Researcher: The target is the bacterial HTH-type transcriptional regulator SinR: MSNNFYTLLGKKIFCLRKSQKLSREKFAEIAGINDYYLGEIERGEKKASIDILLKISKTLNIKIHELLNLE

The starting antibody Fv, numbered sequentially along each chain, is: VH: QVQLQQSGAELARPGASVKLSCKASGYISIFSFMNWVKQRTGQGLEWIGEIYPPYGSTYYNEKFKGKATLTADKSSSTAYMQLSSLTSEDSAVYFCTRAIVTDDPNYYQFEYWGQGTLVTVSA VL: QAVVTQESALTTSPGETVTLTCRSSTGAVTDDNYPNWVQEKPDHLFTGLIGGTSNRIPGVPARFSGSLIGDKAALTITGAQTEDEAIYFCALSSDTWSVFGGGTKLTVL

Predicted structure:
């Protein structure tokens, strides 16, 4: 499954996580998300649910609308 | 189309510093790191480090910590690399390179390359 | 610190299929290493070919393909052309580092 939105969202999540100096494993632990699933999200391979995106935005310390702004 | 335009050649003496620039023109995604790469004559490529321009976050190859300093000015779409305490070992061509995020799944890091900046340190 | 190893040189002929490989000293190469392939032509003309193991960068000819073969990343050129004579670099990455291989000089005779 590929989708321009989810591909861009995954790349943004990857870059923001990496910018906070957190490994995928550590970020997933803090967020309460499966590490493998987070990898799939970052690669744009999965359509993350709103619940998952709220966890990610909280861990990134940004608002959900900021996370979803791919412009 | 996207281009990475690098600053012109530098001639420097040992102990000096130089600051190289890399300006993006055309549309580029803000969801990629800008990378810097060194190539000495007749040699392979050495990754120096990377910067995420929106946040200024950097990672460095340990070999280049203290040698290279990466900064970015997102308002001008320009990334910079300062090389300090120059020696003859710093004589090389330096490249900036980054991905352009497209609507396809991709995991590029070294998609587009600048033309390179020659730095010559005369002993 | 990972060391990325590539063949130093390979020779092929127009129309032949050739495969270049990329090995890591730290273990098997996986998609989480984001293997990238880059072509260098004379006078420092660098062009990205493949990213994230197999994703062909737009504009790159379809004869270039990327994959994982065993423990290595691979670049396959199916039906090599004389213009493919170049040096090919593999890069492997993690969150905190990227490392280039030594490059493979491909000769097309």
């Amino acid at each position: 499954m590929s989708n321009n939105f989810y591909t861009l969202l995954g790349k943004k999540i990857f870059c923001l996580r990496k910018s906070q100096k957190l490994s995928r494993e550590k970020f997933a632990e803090i967020a309460g998300i499966n590490d493998y699933y987070l990898g799939e999200i970052e690669r744009g391979e999965k359509k993350a649910s709103i619940d998952i995106l709220l966890k990610i935005s909280k861990t990134l310390n940004i608002k959900i609308h900021e996370l979803l702004n791919l412009e | 189309q996207v281009q990475l335009q690098q600053s012109g050649a530098e001639l420097a003496r040992p102990g000096a510093s130089v600051k190289l620039s890399c300006k993006a023109s055309g549309y580029i995604s803000i969801f990629s790191f800008m990378n810097w790469v060194k190539q000495r004559t007749g040699q392979g490529l050495e990754w120096i480090g990377e910067i995420y321009p929106p946040y200024g976050s950097t990672y460095y190859n340990e070999k280049f910590k203290g040698k290279a300093t990466l900064t970015a000015d997102k308002s001008s779409s320009t990334a910079y690399m300062q090389l300090s305490s120059l020696t003859s070992e710093d004589s090389a061509v330096y490249f900036c390179t980054r991905a352009i995020v497209t609507d396809d799944p991709n995991y590029y890091q070294f998609e587009y390359w600048g033309q390179g900046t020659l730095v010559t340190v005369s002993a | 610190q990972a060391v990325v190893t590539q063949e130093s040189a390979l020779t092929t002929s127009p129309g032949e299929t050739v495969t270049l490989t990329c090995r890591s000293s730290t273990g098997a190469v996986t998609d989480d290493n984001y293997p990238n392939w880059v072509q260098e032509k004379p006078d420092h003309l660098f062009t990205g070919l493949i990213g994230g193991t197999s994703n062909r960068i737009p504009g790159v000819p379809a004869r270039f393909s990327g994959s994982l073969i065993g423990d290595k990343a691979a670049l396959t050129i199916t039906g090599a052309q004389t213009e493919d004579e170049a040096i090919y670099f593999c890069a492997l990455s993690s969150d905190t580092w990227s490392v280039f291989g030594g490059g493979t000089k491909l000769t097309v005779l």

Modeller: Every structure and outcome here is a computed prediction about the interface, not a measurement.

Researcher: What happens with heavy-chain S32A and Y52G? S32 makes no lasting contact, while Y52, in CDR-H2, rests against target C15 and S19.

Modeller: The variant ranks far lower than the starting template and has no reliable pose. Glycine probably leaves that stretch of helix uncovered, though S32A may contribute.

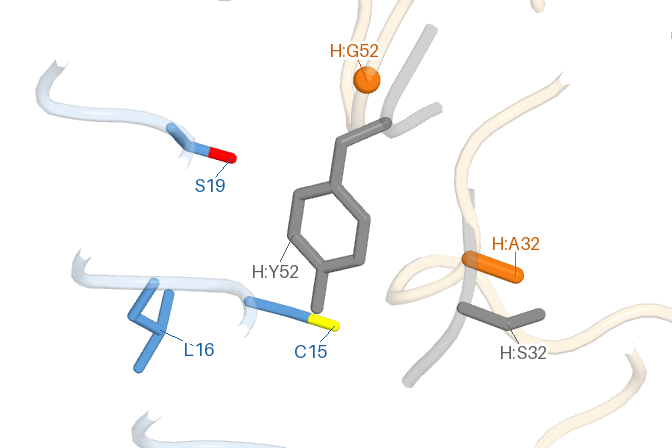
Heavy-chain Y52G and S32A near target C15, L16 and S19, with old side chains gray, new ones orange and target residues blue. Dashes in these pictures mark polar contacts in a single prediction; only those that persist from model to model count as bonds in the text.

Researcher: And heavy-chain Y52G with V101I and Y107F? In CDR-H3, V101 lies against target K11, and Y107 has no steady partner.

Modeller: It ranks lower. F107 reaches target K11 and R43, but I101 only grazes L8 and K11. G52 contacts nothing, and heavy-chain Y55 loses target L16, so the weakened CDR-H2 patch likely outweighs the gains.

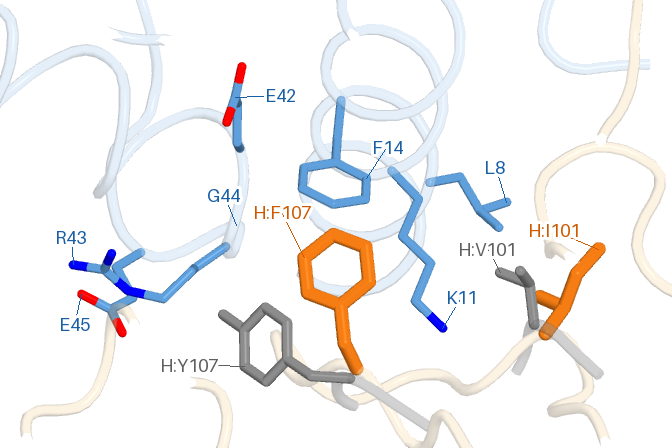
Heavy-chain Y107F and V101I near target L8, K11 and R43.

Researcher: What about heavy-chain Y52K, replacing the ring over target C15 and S19, plus D104E at a CDR-H3 position without regular contacts?

Modeller: Far lower, with an uncertain pose. A flexible, positive lysine plausibly suits neither nonpolar C15 nor nearby K18 on the target.

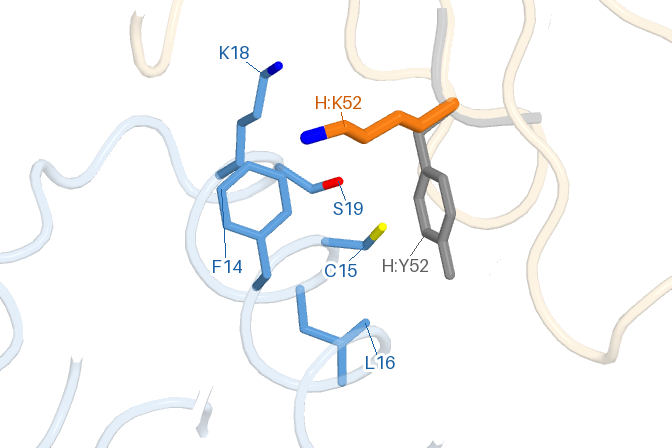
Heavy-chain Y52K, laid onto the earlier pose, near target C15, K18 and S19.

Researcher: Consider heavy-chain T102Y and D103T with light-chain D32Y. T102 has no steady partner, D103 brushes target T7, and D32 brushes target R24.

Modeller: This ranks far lower and cannot be placed confidently. Those faint contacts don't explain the drop, although losing acidic groups might matter against a basic surface.

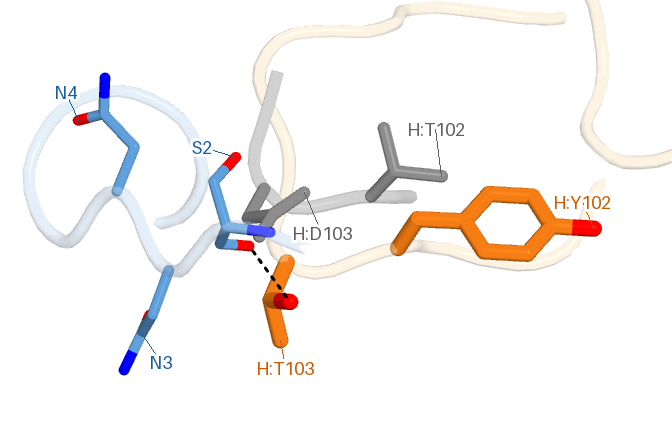
Heavy-chain D103T and T102Y near target S2, N3 and N4.

Researcher: How do heavy-chain F33L and Y52K fare with light-chain S94D? F33, in CDR-H1, covers target C15 and K18, Y52 covers C15 and S19, and S94 skims K18.

Modeller: The ranking falls far lower, and no dependable pose emerges. Removing both rings around target C15 is a plausible cause.

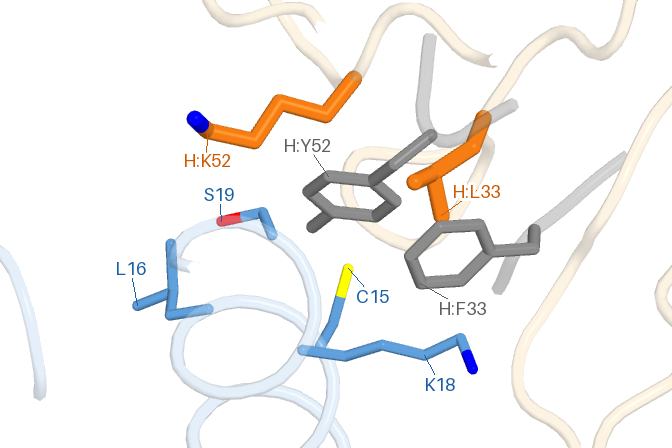
Heavy-chain Y52K and F33L near target C15, K18 and S19.

Researcher: What of heavy-chain P105G and light-chain D95E? P105 holds no contact. D95, in CDR-L3, forms a salt bridge with target R17 and a backbone hydrogen bond to K18.

Modeller: It ranks about level, so the template stays. G105 remains unengaged, and the longer E95 trades those bonds for contact with target L22 and S23. That salt bridge appears replaceable here.

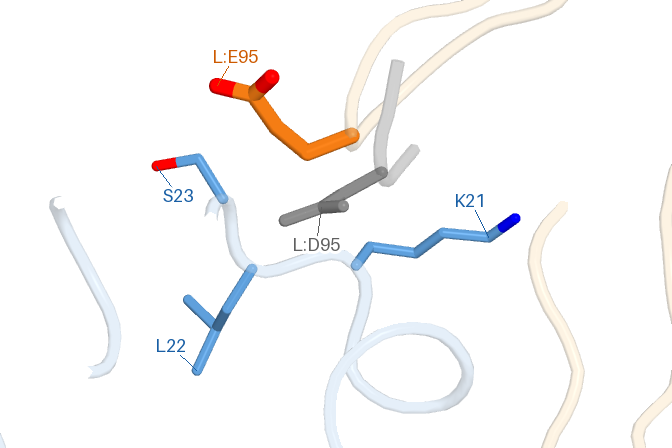
Light-chain D95E near target K21, L22 and S23, with the old binder laid onto the new pose.

Researcher: Take heavy-chain Y55W, S57V and Y59E. These CDR-H2 residues sit against target L16, S19 and K21, respectively.

Modeller: Together they rank lower, without a trustworthy pose. Extra bulk and the loss of Y59's ring may disturb the loop's fit, but the effects can't be separated.

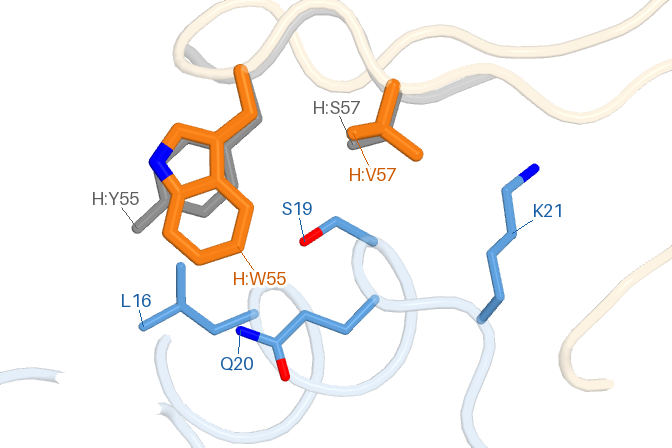
Heavy-chain Y55W and S57V near target L16, S19 and K21.

Researcher: And heavy-chain I30W with Y107R? I30, in CDR-H1, just reaches target E71, while Y107 has no regular contact.

Modeller: The rank is essentially unchanged, and neither is kept. W30 lies against target K12 and L16 and hydrogen-bonds to E71's backbone, while R107 finds no partner. The added contacts bring no net predicted benefit.

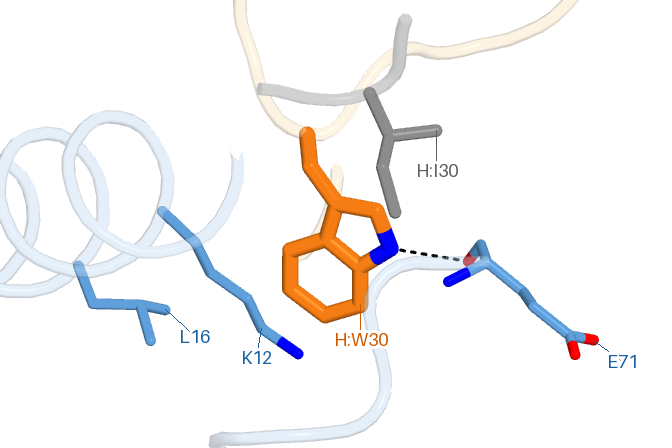
Heavy-chain I30W near target K12, L16 and E71.

Researcher: What about heavy-chain F31Y and D104N with light-chain D32N? F31 nestles against target L8, K11 and K12, D104 is unengaged, and D32 grazes target R24.

Modeller: This ranks higher and becomes the template. Y31 keeps target K11 and K12 and exchanges L8 for C15. Neither asparagine makes a steady contact. Tyrosine may suit this site by laying its ring along the lysines while offering a polar tip, but the credit belongs to the set.

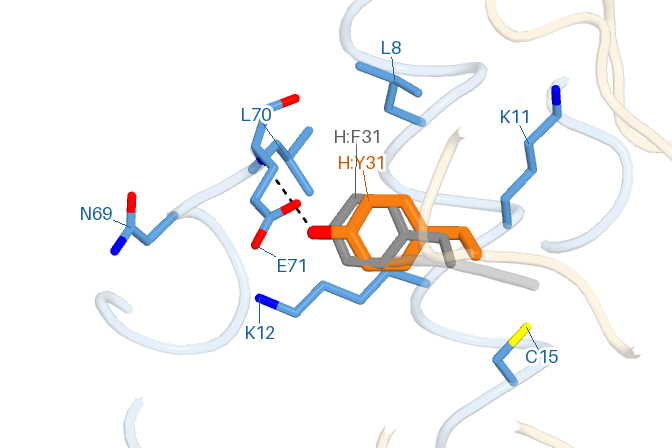
Heavy-chain F31Y near target L8, K11, K12 and C15.

Researcher: Suppose heavy-chain E50T and Y52K join light-chain Y34V. E50 forms a salt bridge with target K18, Y52 lies over C15, and Y34, in CDR-L1, meets target F14.

Modeller: That variant ranks far lower, its placement unresolved. It removes a charge partner and aromatic cover together, and any of those losses could matter.

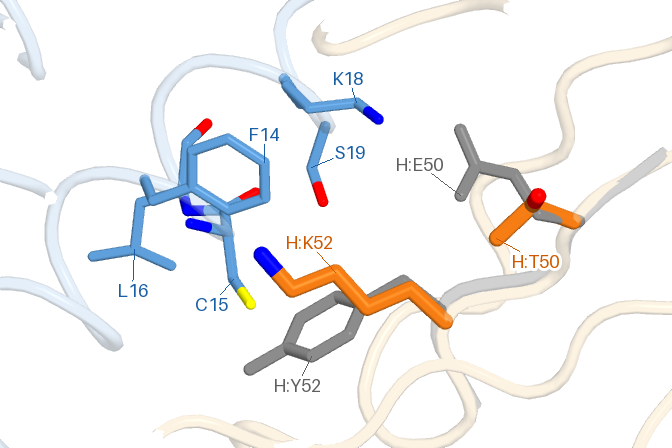
Heavy-chain Y52K and E50T, laid onto the earlier pose, near target F14, C15 and K18.

Researcher: How about heavy-chain Y52W with light-chain D95V? Y52 contacts target C15 and S19, while D95 pairs with R17 and touches S23.

Modeller: It ranks far lower. W52 extends its coverage to target L16, and V95 lies against K21, L22 and S23 without the salt bridge. Unlike the earlier glutamate, valine removes the negative charge near target R17, which may be the cost.

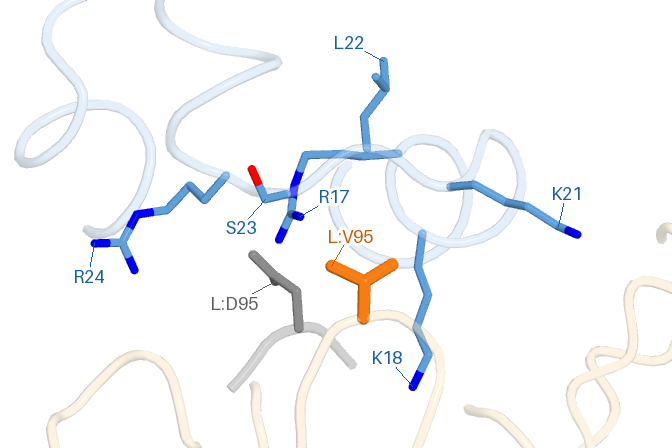
Light-chain D95V near target R17, K21, L22 and S23.

Researcher: What comes of heavy-chain Y55L, S57T and Y107R? Y55 leans on target L16, S57 on S19, and Y107 on nothing consistently.

Modeller: A lower rank. L55 retains target L16, T57 scarcely reaches S19, and R107 stays free. Since Y107R appeared earlier in a neutral variant, the CDR-H2 substitutions seem likelier causes.

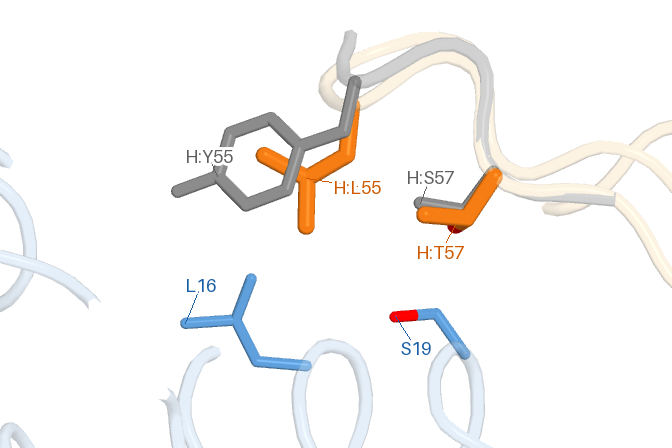
Heavy-chain Y55L and S57T near target L16 and S19, with the old binder laid onto the new pose.

Researcher: And heavy-chain Y107P with Y108Q? Neither CDR-H3 tyrosine has a lasting target contact.

Modeller: The pair ranks higher and joins the template. P107 fits against target K11, F14 and R43, while Q108 has no steady partner. Light-chain D31 gains target R43, though it also approaches the similarly charged E45. Compact, rigid proline may help the loop settle closer.

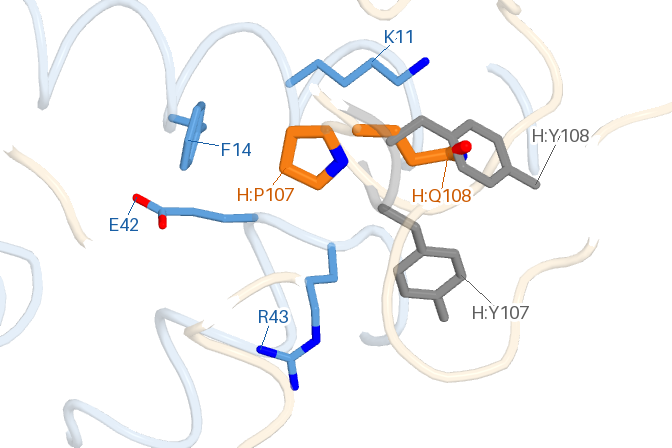
Heavy-chain Y107P and Y108Q near target K11, F14 and R43, with the old binder laid onto the new pose.

Researcher: What about heavy-chain Y52W and Y55R with light-chain W97G? Y52 now touches target C15, Y55 covers L16 and S19, and W97, in CDR-L3, is unengaged.

Modeller: It ranks higher, and all three carry forward. W52 spans target C15, L16 and S19. R55 hydrogen-bonds to S19, heavy-chain S57 loses its own bond there, and G97 makes no contact. The broader ring may take over the packing while arginine serves the polar edge. Y52W also appeared in a much lower-ranking variant, so its context matters.

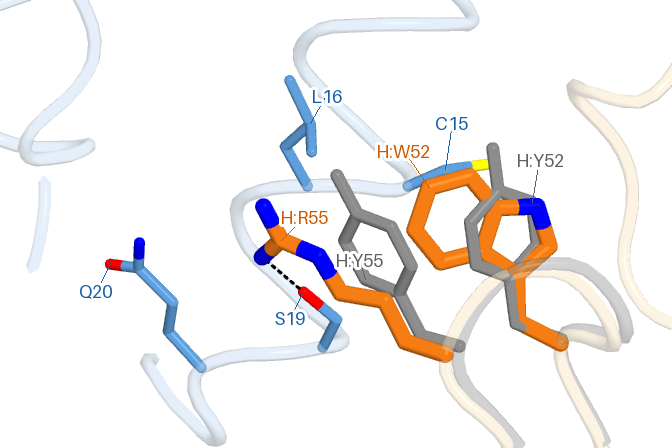
Heavy-chain Y52W and Y55R near target C15, L16 and S19.

Researcher: Consider heavy-chain I28T, W52Y and D103Y. I28 has no steady contact, W52 spans target C15, L16 and S19, and D103 brushes N4 and T7.

Modeller: These rank far lower. Y52 shifts to target Q20, hydrogen-bonding there, and R55 loses its bond to S19. Y103 meets target K12, while T28 stays free. Uncovering the patch around target C15 probably contributes.

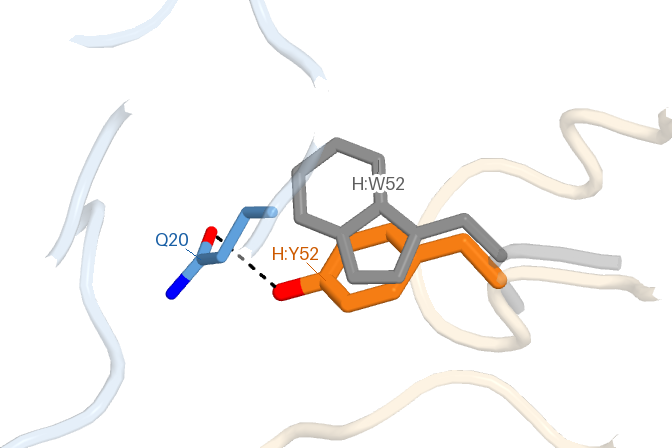
Heavy-chain W52Y near target Q20, with the old binder laid onto the new pose.

Researcher: What happens with heavy-chain Y31F and R55Y? Y31 rests on target K11, K12 and L70, and R55 hydrogen-bonds to S19.

Modeller: Far lower, with no well-defined pose. Both are starting residues, so the template seems to depend on at least one of their replacements. Tyrosine at 55 might crowd W52.

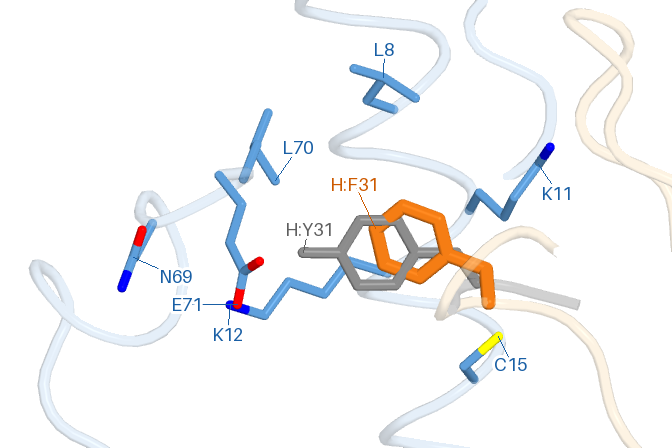
Heavy-chain Y31F near target K11, K12 and L70.

Researcher: And heavy-chain T102Y with P105N? T102 skims target T7 and K11, and P105 lightly meets those and E42, R43 and G44.

Modeller: It ranks much the same, leaving the template unchanged. Y102 grazes target N4, and N105 grazes T7. Heavy-chain V101 gains target L8 and K11 while P107 loses F14, so the shifts may cancel.

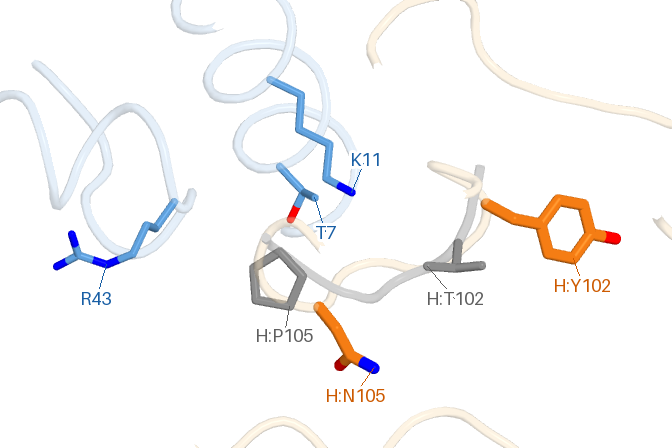
Heavy-chain P105N and T102Y near target T7, K11 and R43.

Researcher: Which design is best overall?

Modeller: The one with heavy-chain F31Y, Y52W, Y55R, D104N, Y107P and Y108Q, plus light-chain D32N and W97G. It ranks far higher than the start, with a confidently predicted interface: VH: QVQLQQSGAELARPGASVKLSCKASGYISIYSFMNWVKQRTGQGLEWIGEIWPPRGSTYYNEKFKGKATLTADKSSSTAYMQLSSLTSEDSAVYFCTRAIVTDNPNPQQFEYWGQGTLVTVSA VL: QAVVTQESALTTSPGETVTLTCRSSTGAVTDNNYPNWVQEKPDHLFTGLIGGTSNRIPGVPARFSGSLIGDKAALTITGAQTEDEAIYFCALSSDTGSVFGGGTKLTVL

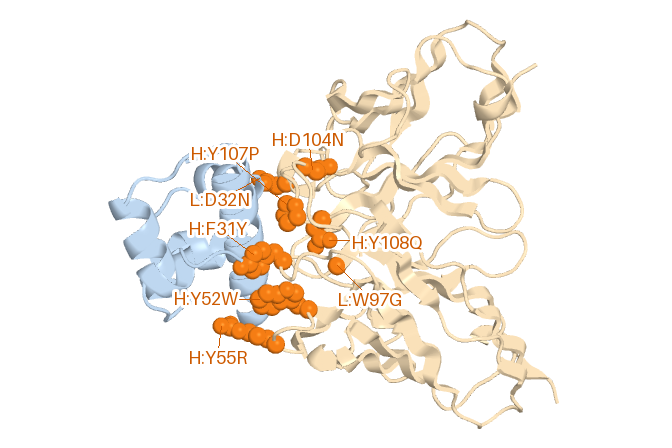
The final complex, with the target pale blue, the binder pale orange and side chains that differ from the start as orange spheres.

Researcher: What does this target want from a binder?

Modeller: The predictions favor aromatic cover along the helix from target K11 to S19. Heavy-chain Y31 meets K11 and K12, F33 meets C15 and K18, and W52 spans C15, L16 and S19, with R55 hydrogen-bonding alongside. Compact heavy-chain P107 and aromatic light-chain Y34 cover target F14.

Acidic side chains at heavy-chain 50 and light-chain 95 suit target K18 and R17. Heavy-chain Y59 lies along target K21, and light-chain N32 hydrogen-bonds to target R43.

The predictions disfavor variants with glycine or lysine at heavy-chain 52, valine at light-chain 95, or the tested rearrangements involving heavy-chain 55 and 57 together. Every substitution arrives with others, so these preferences are inferences about combinations.